Target, a COX assembly mitochondrial protein from Kickxellaceae: MSPEEKERMMTPKPPVDTPQLSPTLQLSSLTRREENAVIELRRKHASARCASALRLFSECSSQYTIGVVWKCREMKEIMNECLRRANTVEDMDRARSIVLSEKLQRLEQTKDKPRTLI

Starting design, a 74-residue minibinder: MKKEGFIYVFSEDSTIQFIIAKNEDGTYNVELSSKFEKKPPEEPKEDGIFLQRFKSKKEAELKAKIFAIFFSEQ

This is the structural model for those sequences.
């Protein structure tokens, strides 16, 4: 694989849009269970953004049993690097913003009255 | 989908978890649930990144062990 193709496959696709919330406020308001949900969401985003690299490795690894160790080494490198690049502080903050936004939306929907009464 | 087993690989900068999950049709998935964190998770993760499907649990376990060795090399 050429260096240019390898770099393209190692690069995660752009992330989806994020709610407009302060990262500091997000950190102060989540429970342990909600923090776990943030981590899981980041992982799901990473897998979606690296779908091509994941497929490349999966297709190679399905051809071999033990041979995967030397036949699929470059594809493993590409997949691991893509996932690592999709696992930054910014990605964590993005996932946290979504979880917190959904929590706040649920809390507002469970109030005594609907928000659209006006 | 039902979790059937977990294999953990530890390094200085990450913990990698492989998940063996049974599908409703009786096949087995091997999934990667790496968090790329220094500490193992307090509880096993329920979802992973799909890697490969097998017809038998034995094949899935063997492949998950091979993956664990492969990923521990670096």
């Amino acid at each position: 694989m050429s260096p240019e193709e390898k770099e393209r496959m190692m690069t995660p696709k752009p992330p989806v849009d994020t709610p407009q919330l302060s990262p500091t406020l997000q950190l102060s308001s989540l429970t342990r269970r909600e923090e776990n949900a943030v981590i899981e969401l980041r992982r799901k985003h990473a897998s979606a953004r690296c779908a091509s690299a994941l497929r490349l490795f999966s297709e190679c690894s399905s051809q071999y049993t033990i041979g995967v160790v030397w036949k699929c080494r470059e594809m493993k490198e590409i997949m691991n690097e893509c996932l690592r690049r999709a696992n930054t502080v910014e990605d964590m903050d993005r996932a946290r913003s979504i979880v917190l936004s959904e929590k706040l939306q649920r809390l507002e929907q469970t109030k005594d009255k609907p928000r659209t009464l006006i | 989908m039902k979790k059937e087993g977990f294999i953990y690989v530890f390094s200085e900068d990450s913990t990698i978890q492989f998940i063996i999950a049974k599908n409703e049709d009786g096949t087995y998935n091997v999934e990667l649930s790496s968090k790329f964190e220094k500490k193992p998770p307090e509880e096993p993760k329920e979802d992973g990144i799909f890697l490969q499907r097998f017809k038998s649990k034995k094949e899935a376990e063997l492949k998950a062990k091979i993956f664990a060795i492969f990923f521990s090399e670096q």

The site is largely helical. Its hydrophobic residues, including Leu54, Phe57, Val68, Val69, Met79 and Leu83, lie among charged ones such as Glu40, Arg43, Arg73 and Lys76. The binder meets it with a helix, strands and loops.

All structures here, and all verdicts on binding, come from computation rather than measurement. Each variant is built from and compared with the baseline, the best design so far. Substitutions are always in the binder.

## Variant 1: positions 47 and 52

What does Asp47→Trp/Gln52→Asn do to the starting design?

Result: The pair is predicted to be tolerated, with no clear gain, and is not kept. In a loop, Asp47 only grazes target Glu40, Arg43 and Lys44, whereas Trp47 rests against Glu40 and Lys44. On strand 4, Asn52 replaces faint contact with target Ser61 and Ser62 with a hydrogen bond to Ser61. Closer contact need not make a better design.

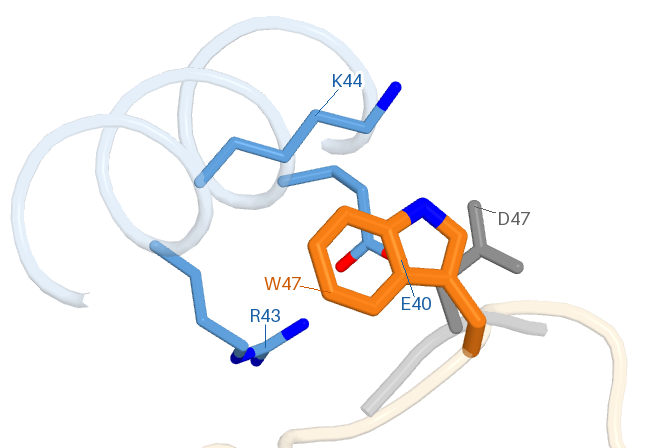
Asp47→Trp beside target Glu40, Arg43 and Lys44, with the old side chain gray, the new one orange and target residues blue. Each close-up shows one of several predicted models, with close polar atoms joined by dashes; some don't hold up in repeat predictions, and the text doesn't count them.

## Variant 2: position 45

How does the loop substitution Lys45→Tyr fare?

Result: The predicted effect is neutral, and Lys45 stays. Lysine lies against the oppositely charged target Glu40, which tyrosine hardly reaches, so that contact seems to contribute little.

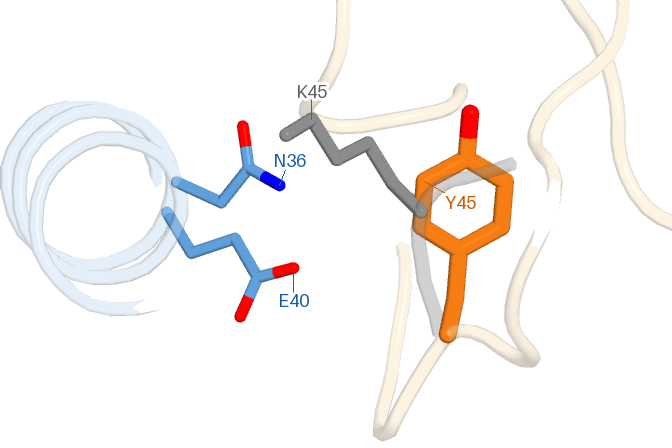
Lys45→Tyr with target Asn36 and Glu40.

## Variant 3: position 70

What follows from Phe70→Lys in the binder's helix?

Result: It is predicted to be severely damaging and is dropped. Phe70 nestles among target Phe57, Val68, Val69, Cys72, Arg73 and Lys76, and its backbone hydrogen-bonds to Lys76. The variant cannot be placed reliably, but a positive charge probably suits neither the hydrophobic surface nor its basic rim.

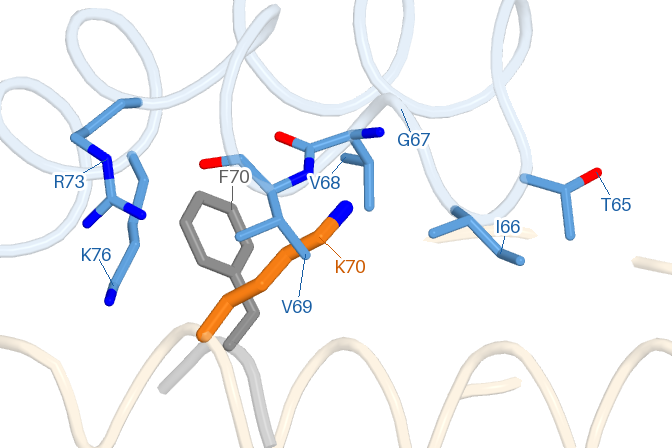
Phe70→Lys, overlaid on the baseline pose, with target residues including Val68, Val69, Arg73 and Lys76.

## Variant 4: position 71

One residue along, what is the effect of Phe71→Asp?

Result: The predicted effect is negative, so the baseline stands. Phe71 contacts target Phe57, Lys76, Met79 and Asn80. Where aspartate would sit is uncertain, but a short, charged group is unlikely to replace a ring against Phe57 and Met79.

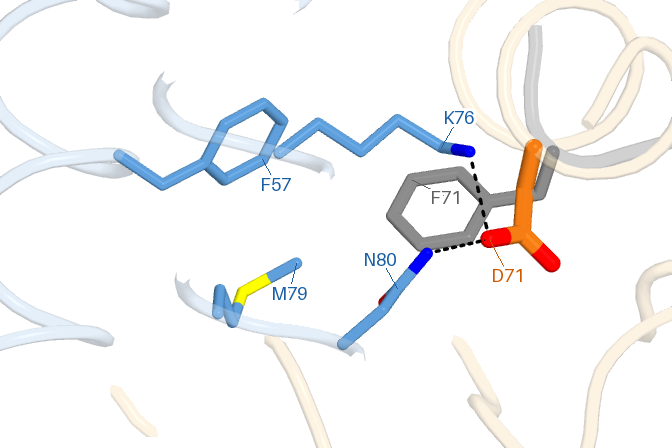
Phe71→Asp with target Phe57, Lys76, Met79 and Asn80.

## Variant 5: position 37

How does Glu37→Phe, in a loop, compare with the baseline?

Result: It is predicted to be tolerated but no better, and is not adopted. The salt bridge to target Arg42 disappears, the ring finds no lasting partner, and binder Phe71 loses touch with target Asn80. Neither interaction appears essential.

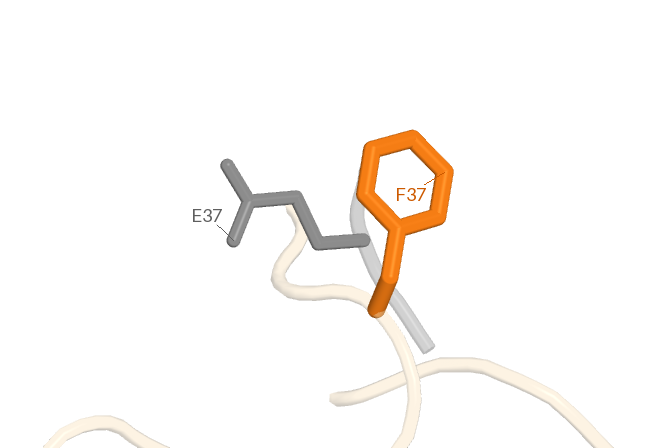
Glu37→Phe, with the baseline overlaid on the new pose and no target residue near enough to draw.

## Variant 6: positions 37 and 71

What happens with Glu37→Val/Phe71→Leu?

Result: This pair is predicted to be damaging and is set aside. No dependable model shows what replaces the bridge to target Arg42 or the ring's packing around target Phe57 and Met79. Since position 37 accepts phenylalanine, the smaller side chain at 71 is the likelier cause, though it is not tested alone.

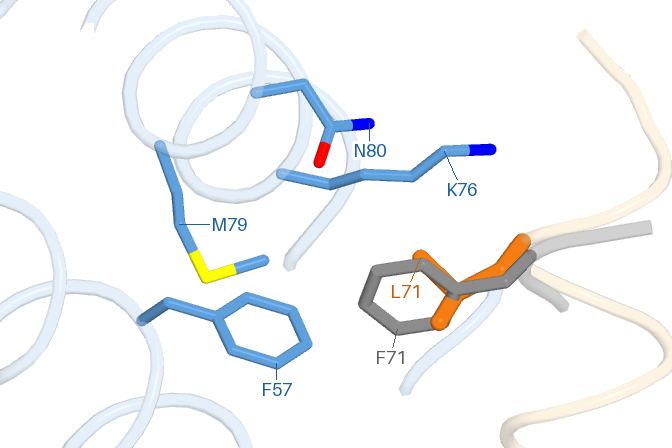
Phe71→Leu with target Phe57, Lys76, Met79 and Asn80.

## Variant 7: positions 42 and 70

Where does Glu42→Phe/Phe70→Leu leave the design?

Result: The predicted effect is strongly negative, and neither substitution is kept. The loop gives up Glu42, which pairs with target Arg32, while leucine may cover the patch around target Val68 and Val69 less fully than a ring. The new arrangement is unresolved, and the two effects cannot be separated.

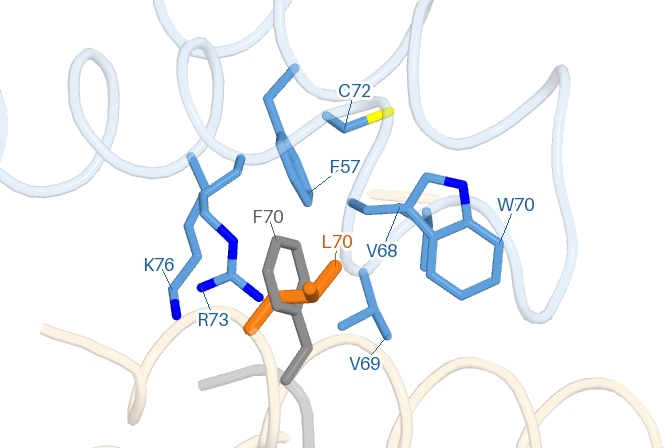
Phe70→Leu, overlaid on the baseline pose, with target residues including Phe57, Val68, Val69 and Cys72.

## Variant 8: position 67

What does adding a hydroxyl through Phe67→Tyr do?

Result: It is predicted to be damaging, leaving the baseline unchanged. Phe67 projects from the helix onto target Phe57, Ser61 and Val68. Tyrosine's contacts are uncertain, but this spot may lack room for the hydroxyl or a partner to hydrogen-bond with it.

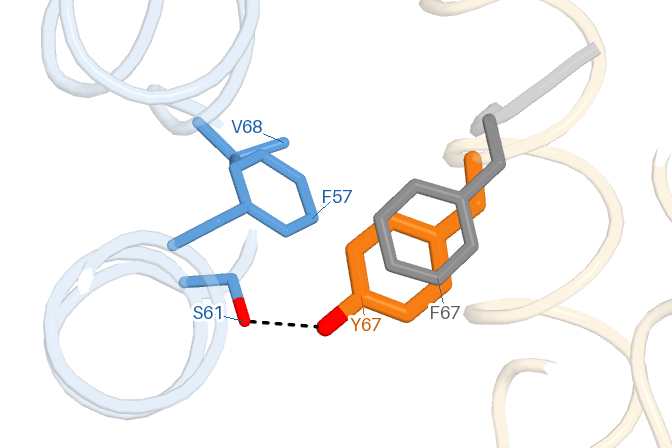
Phe67→Tyr with target Phe57, Ser61 and Val68.

## Variant 9: position 52

How does the design respond to Gln52→Ser on strand 4?

Result: The predicted effect is negative, so glutamine remains. Gln52 only brushes target Ser61 and Ser62, and the variant has no trustworthy placement, so contacts do not explain the decline. Asparagine's acceptance in variant 1, alongside another substitution, hints that an amide helps.

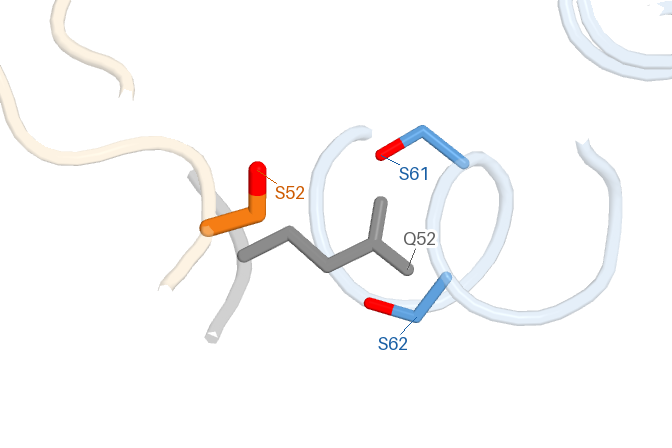
Gln52→Ser with target Ser61 and Ser62.

## Variant 10: position 70

What comes of Phe70→Tyr?

Result: The substitution is predicted to be damaging and is discarded, though it costs less than lysine. Keeping a ring may preserve some fit against target Phe57, Val68 and Val69, while burying a hydroxyl could carry a penalty. The modelled complex is too uncertain to confirm this.

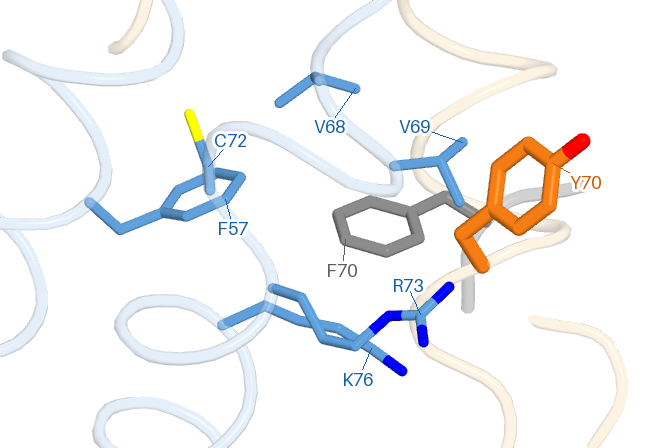
Phe70→Tyr with target Phe57, Val68, Val69, Cys72, Arg73 and Lys76.

## Variant 11: positions 36 and 70

What is the outcome of Phe36→Trp/Phe70→Asp?

Result: A large negative effect is predicted, and the baseline holds. Phe36, in a loop, has no consistent target contact at this stage, and neither new residue can be located with confidence. Suspicion falls mainly on the charge at 70, which faces hydrophobic surface despite nearby target Arg73 and Lys76, but tryptophan may contribute.

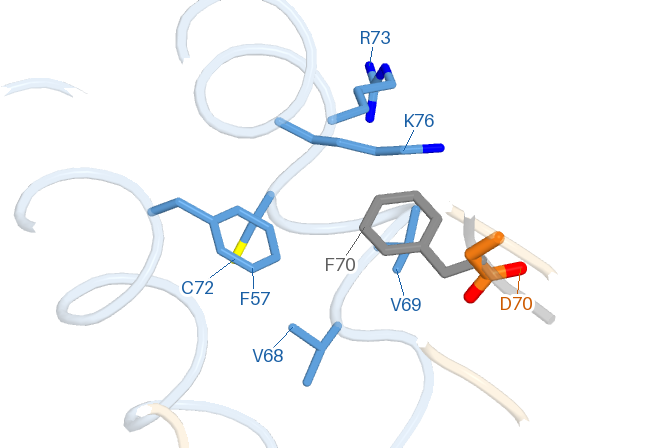
Phe70→Asp with target Phe57, Val68, Val69, Cys72, Arg73 and Lys76.

## Variant 12: position 67

How does Phe67→Leu fare in the helix?

Result: It is predicted to be advantageous and becomes the baseline. Where phenylalanine touches target Phe57, Ser61 and Val68, leucine here keeps only Val68, and binder Phe36 gains contact with target Asn87. Taken with the tyrosine result, this suggests that less bulk at 67 lets the binder settle more comfortably.

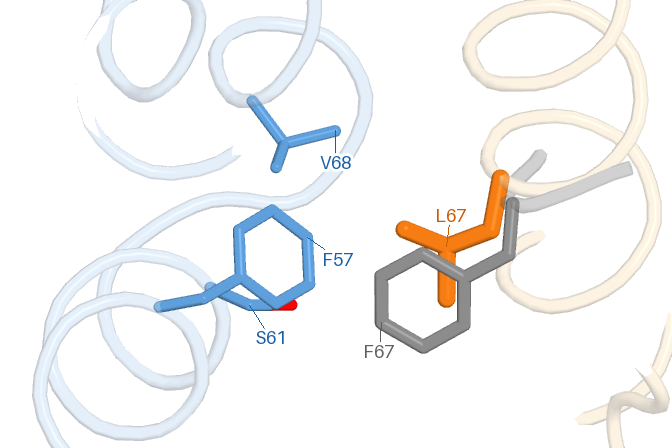
Phe67→Leu with target Phe57, Ser61 and Val68.

## Variant 13: position 73

With Leu67 in place, what does Glu73→Met do?

Result: Its predicted effect is negative, and it is not retained. Glu73, just past the helix, forms a salt bridge with target Arg73. Methionine instead leans on target Val69 and makes a backbone hydrogen bond to Lys76, apparently too little to repay the lost charge pair.

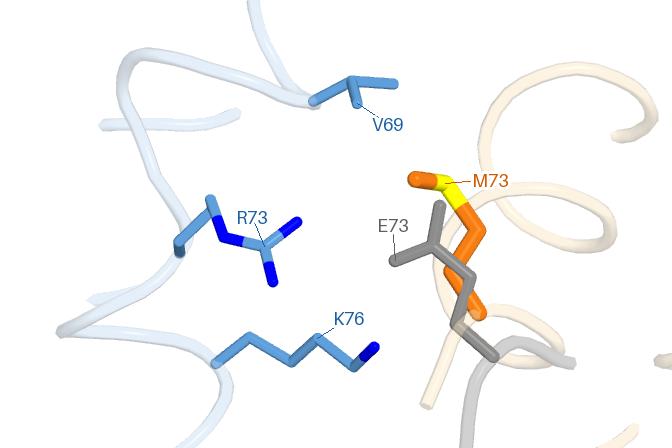
Glu73→Met with target Val69, Arg73 and Lys76.

## Variant 14: position 66

What follows from the helix substitution Ile66→Met?

Result: It is predicted to be highly damaging, so isoleucine stays. Binder Ile66 sits against Thr65 and Ile66 of the target, whereas the variant finds no convincing fit. Both side chains are hydrophobic, which suggests that isoleucine's compact, branched shape matters.

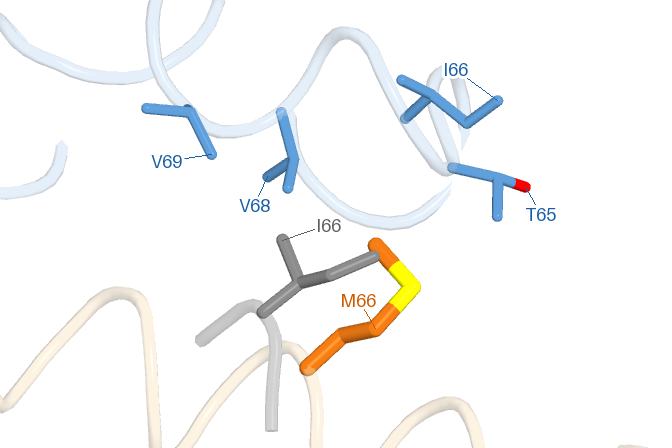
Ile66→Met with target Thr65, Ile66, Val68 and Val69.

## Variant 15: position 71

How does Phe71→Arg compare with the baseline?

Result: The predicted effect is sharply negative, and the variant is dropped. Its geometry is unsettled, but arginine would trade the ring's packing against target Phe57 and Met79 for a positive charge near target Lys76, plausibly adding repulsion to lost hydrophobic contact.

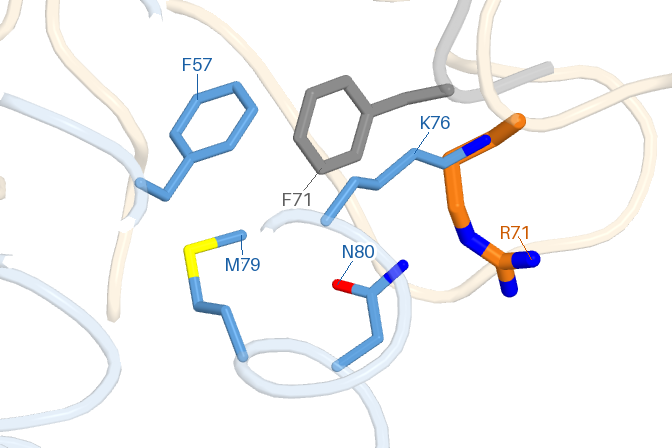
Phe71→Arg, overlaid on the baseline pose, with target Phe57, Lys76, Met79 and Asn80.

## Variant 16: positions 14 and 35

What happens with Ser14→Ile/Lys35→Thr, on strands 2 and 3?

Result: The predicted effect is positive, and both enter the baseline. Ser14 has no stable target contact, but Ile14 reaches target Asn80 and Leu83. Lys35 skims target Glu40 and Arg43, Thr35 skims only Arg43, and binder Lys45 now lies against that arginine. New hydrophobic packing may help, as may removing a positive charge near Arg43; neither substitution is tested alone.

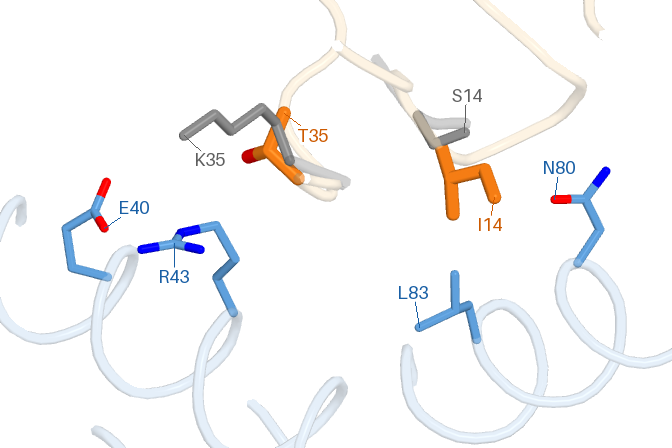
Ser14→Ile/Lys35→Thr with target Glu40, Arg43, Asn80 and Leu83.

## Variant 17: positions 36 and 70

What is the effect of Phe36→Leu/Phe70→Glu?

Result: The pair is predicted to be very damaging and is rejected. Phe36 by now contacts target Arg42, Ala46, Leu83 and Asn87, of which leucine keeps Leu83 and Asn87. Glu70 abandons most of the ring's packing and hydrogen-bonds to the backbone of target Gly67, Val68 and Val69.

Binder Phe71 picks up target Val69, while binder Leu32, Lys63 and Leu67 lose contacts that this baseline makes with target Met79, Ser61 and Phe57, respectively. The binder appears to shift, perhaps to accommodate the charge, although both substitutions may contribute.

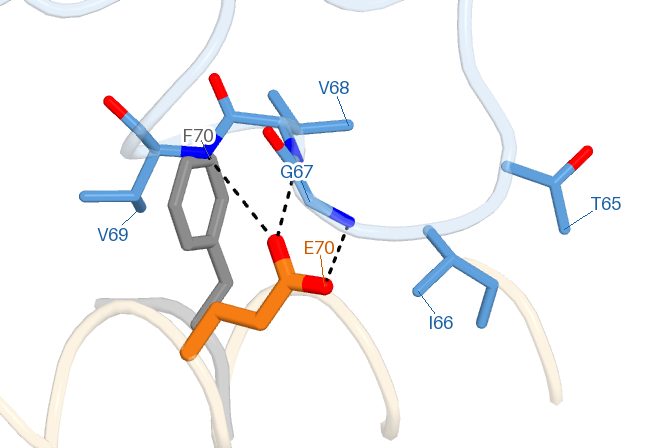
Phe70→Glu, with the baseline overlaid on the new pose, beside target Thr65, Ile66, Gly67, Val68 and Val69.

## Variant 18: position 34

What does Ser34→Phe do on strand 3?

Result: It is predicted to be advantageous and is carried forward. Serine scarcely reaches target Arg43, Ser47 and Leu83. Phenylalanine presses against these and Ala46, and its backbone hydrogen-bonds to Arg43. The ring probably fills vacant space, outweighing the contacts lost between binder Ile14 and target Asn80 and between binder Phe36 and target Leu83.

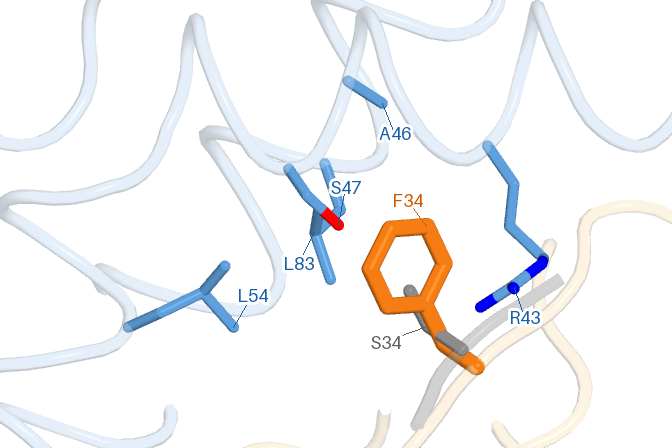
Ser34→Phe with target Arg43, Ala46, Ser47, Leu54 and Leu83.

## What this target wants

The best design overall carries Ser14→Ile/Ser34→Phe/Lys35→Thr/Phe67→Leu. It is predicted to be far better than the start, and its interface is modelled with confidence.

Its sequence: MKKEGFIYVFSEDITIQFIIAKNEDGTYNVELSFTFEKKPPEEPKEDGIFLQRFKSKKEAELKAKILAIFFSEQ

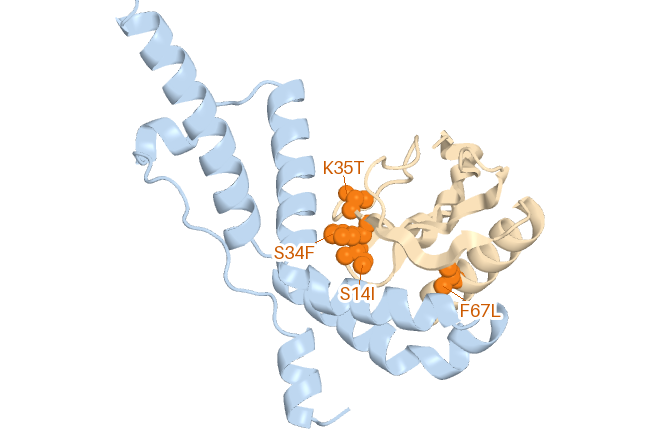
The final complex, with the target pale blue, the binder pale orange and side chains that differ from the start as orange spheres.

The predictions favor a binder helix with closely fitted hydrophobic side chains. Phe70 covers target Phe57, Val68, Val69 and Cys72, Phe71 meets target Phe57 and Met79, and branched Ile66 rests on target Thr65 and Ile66. At binder position 67, leucine is preferred to either aromatic residue.

They also favor extending hydrophobic contact toward target Ala46 and Leu83 through binder Phe34, and through Ile14, whose benefit is seen only together with Thr35. Among the binder's polar residues, Glu73, paired with target Arg73, and Gln52 are worth keeping, while loop positions 37, 45 and 47 appear more permissive.

Above all, the predictions argue against charge at binder positions 70 and 71. They also disfavor tyrosine at 67 or 70, methionine at 66 or 73, serine at 52 and, on the evidence of paired substitutions only, leucine at 70 or 71.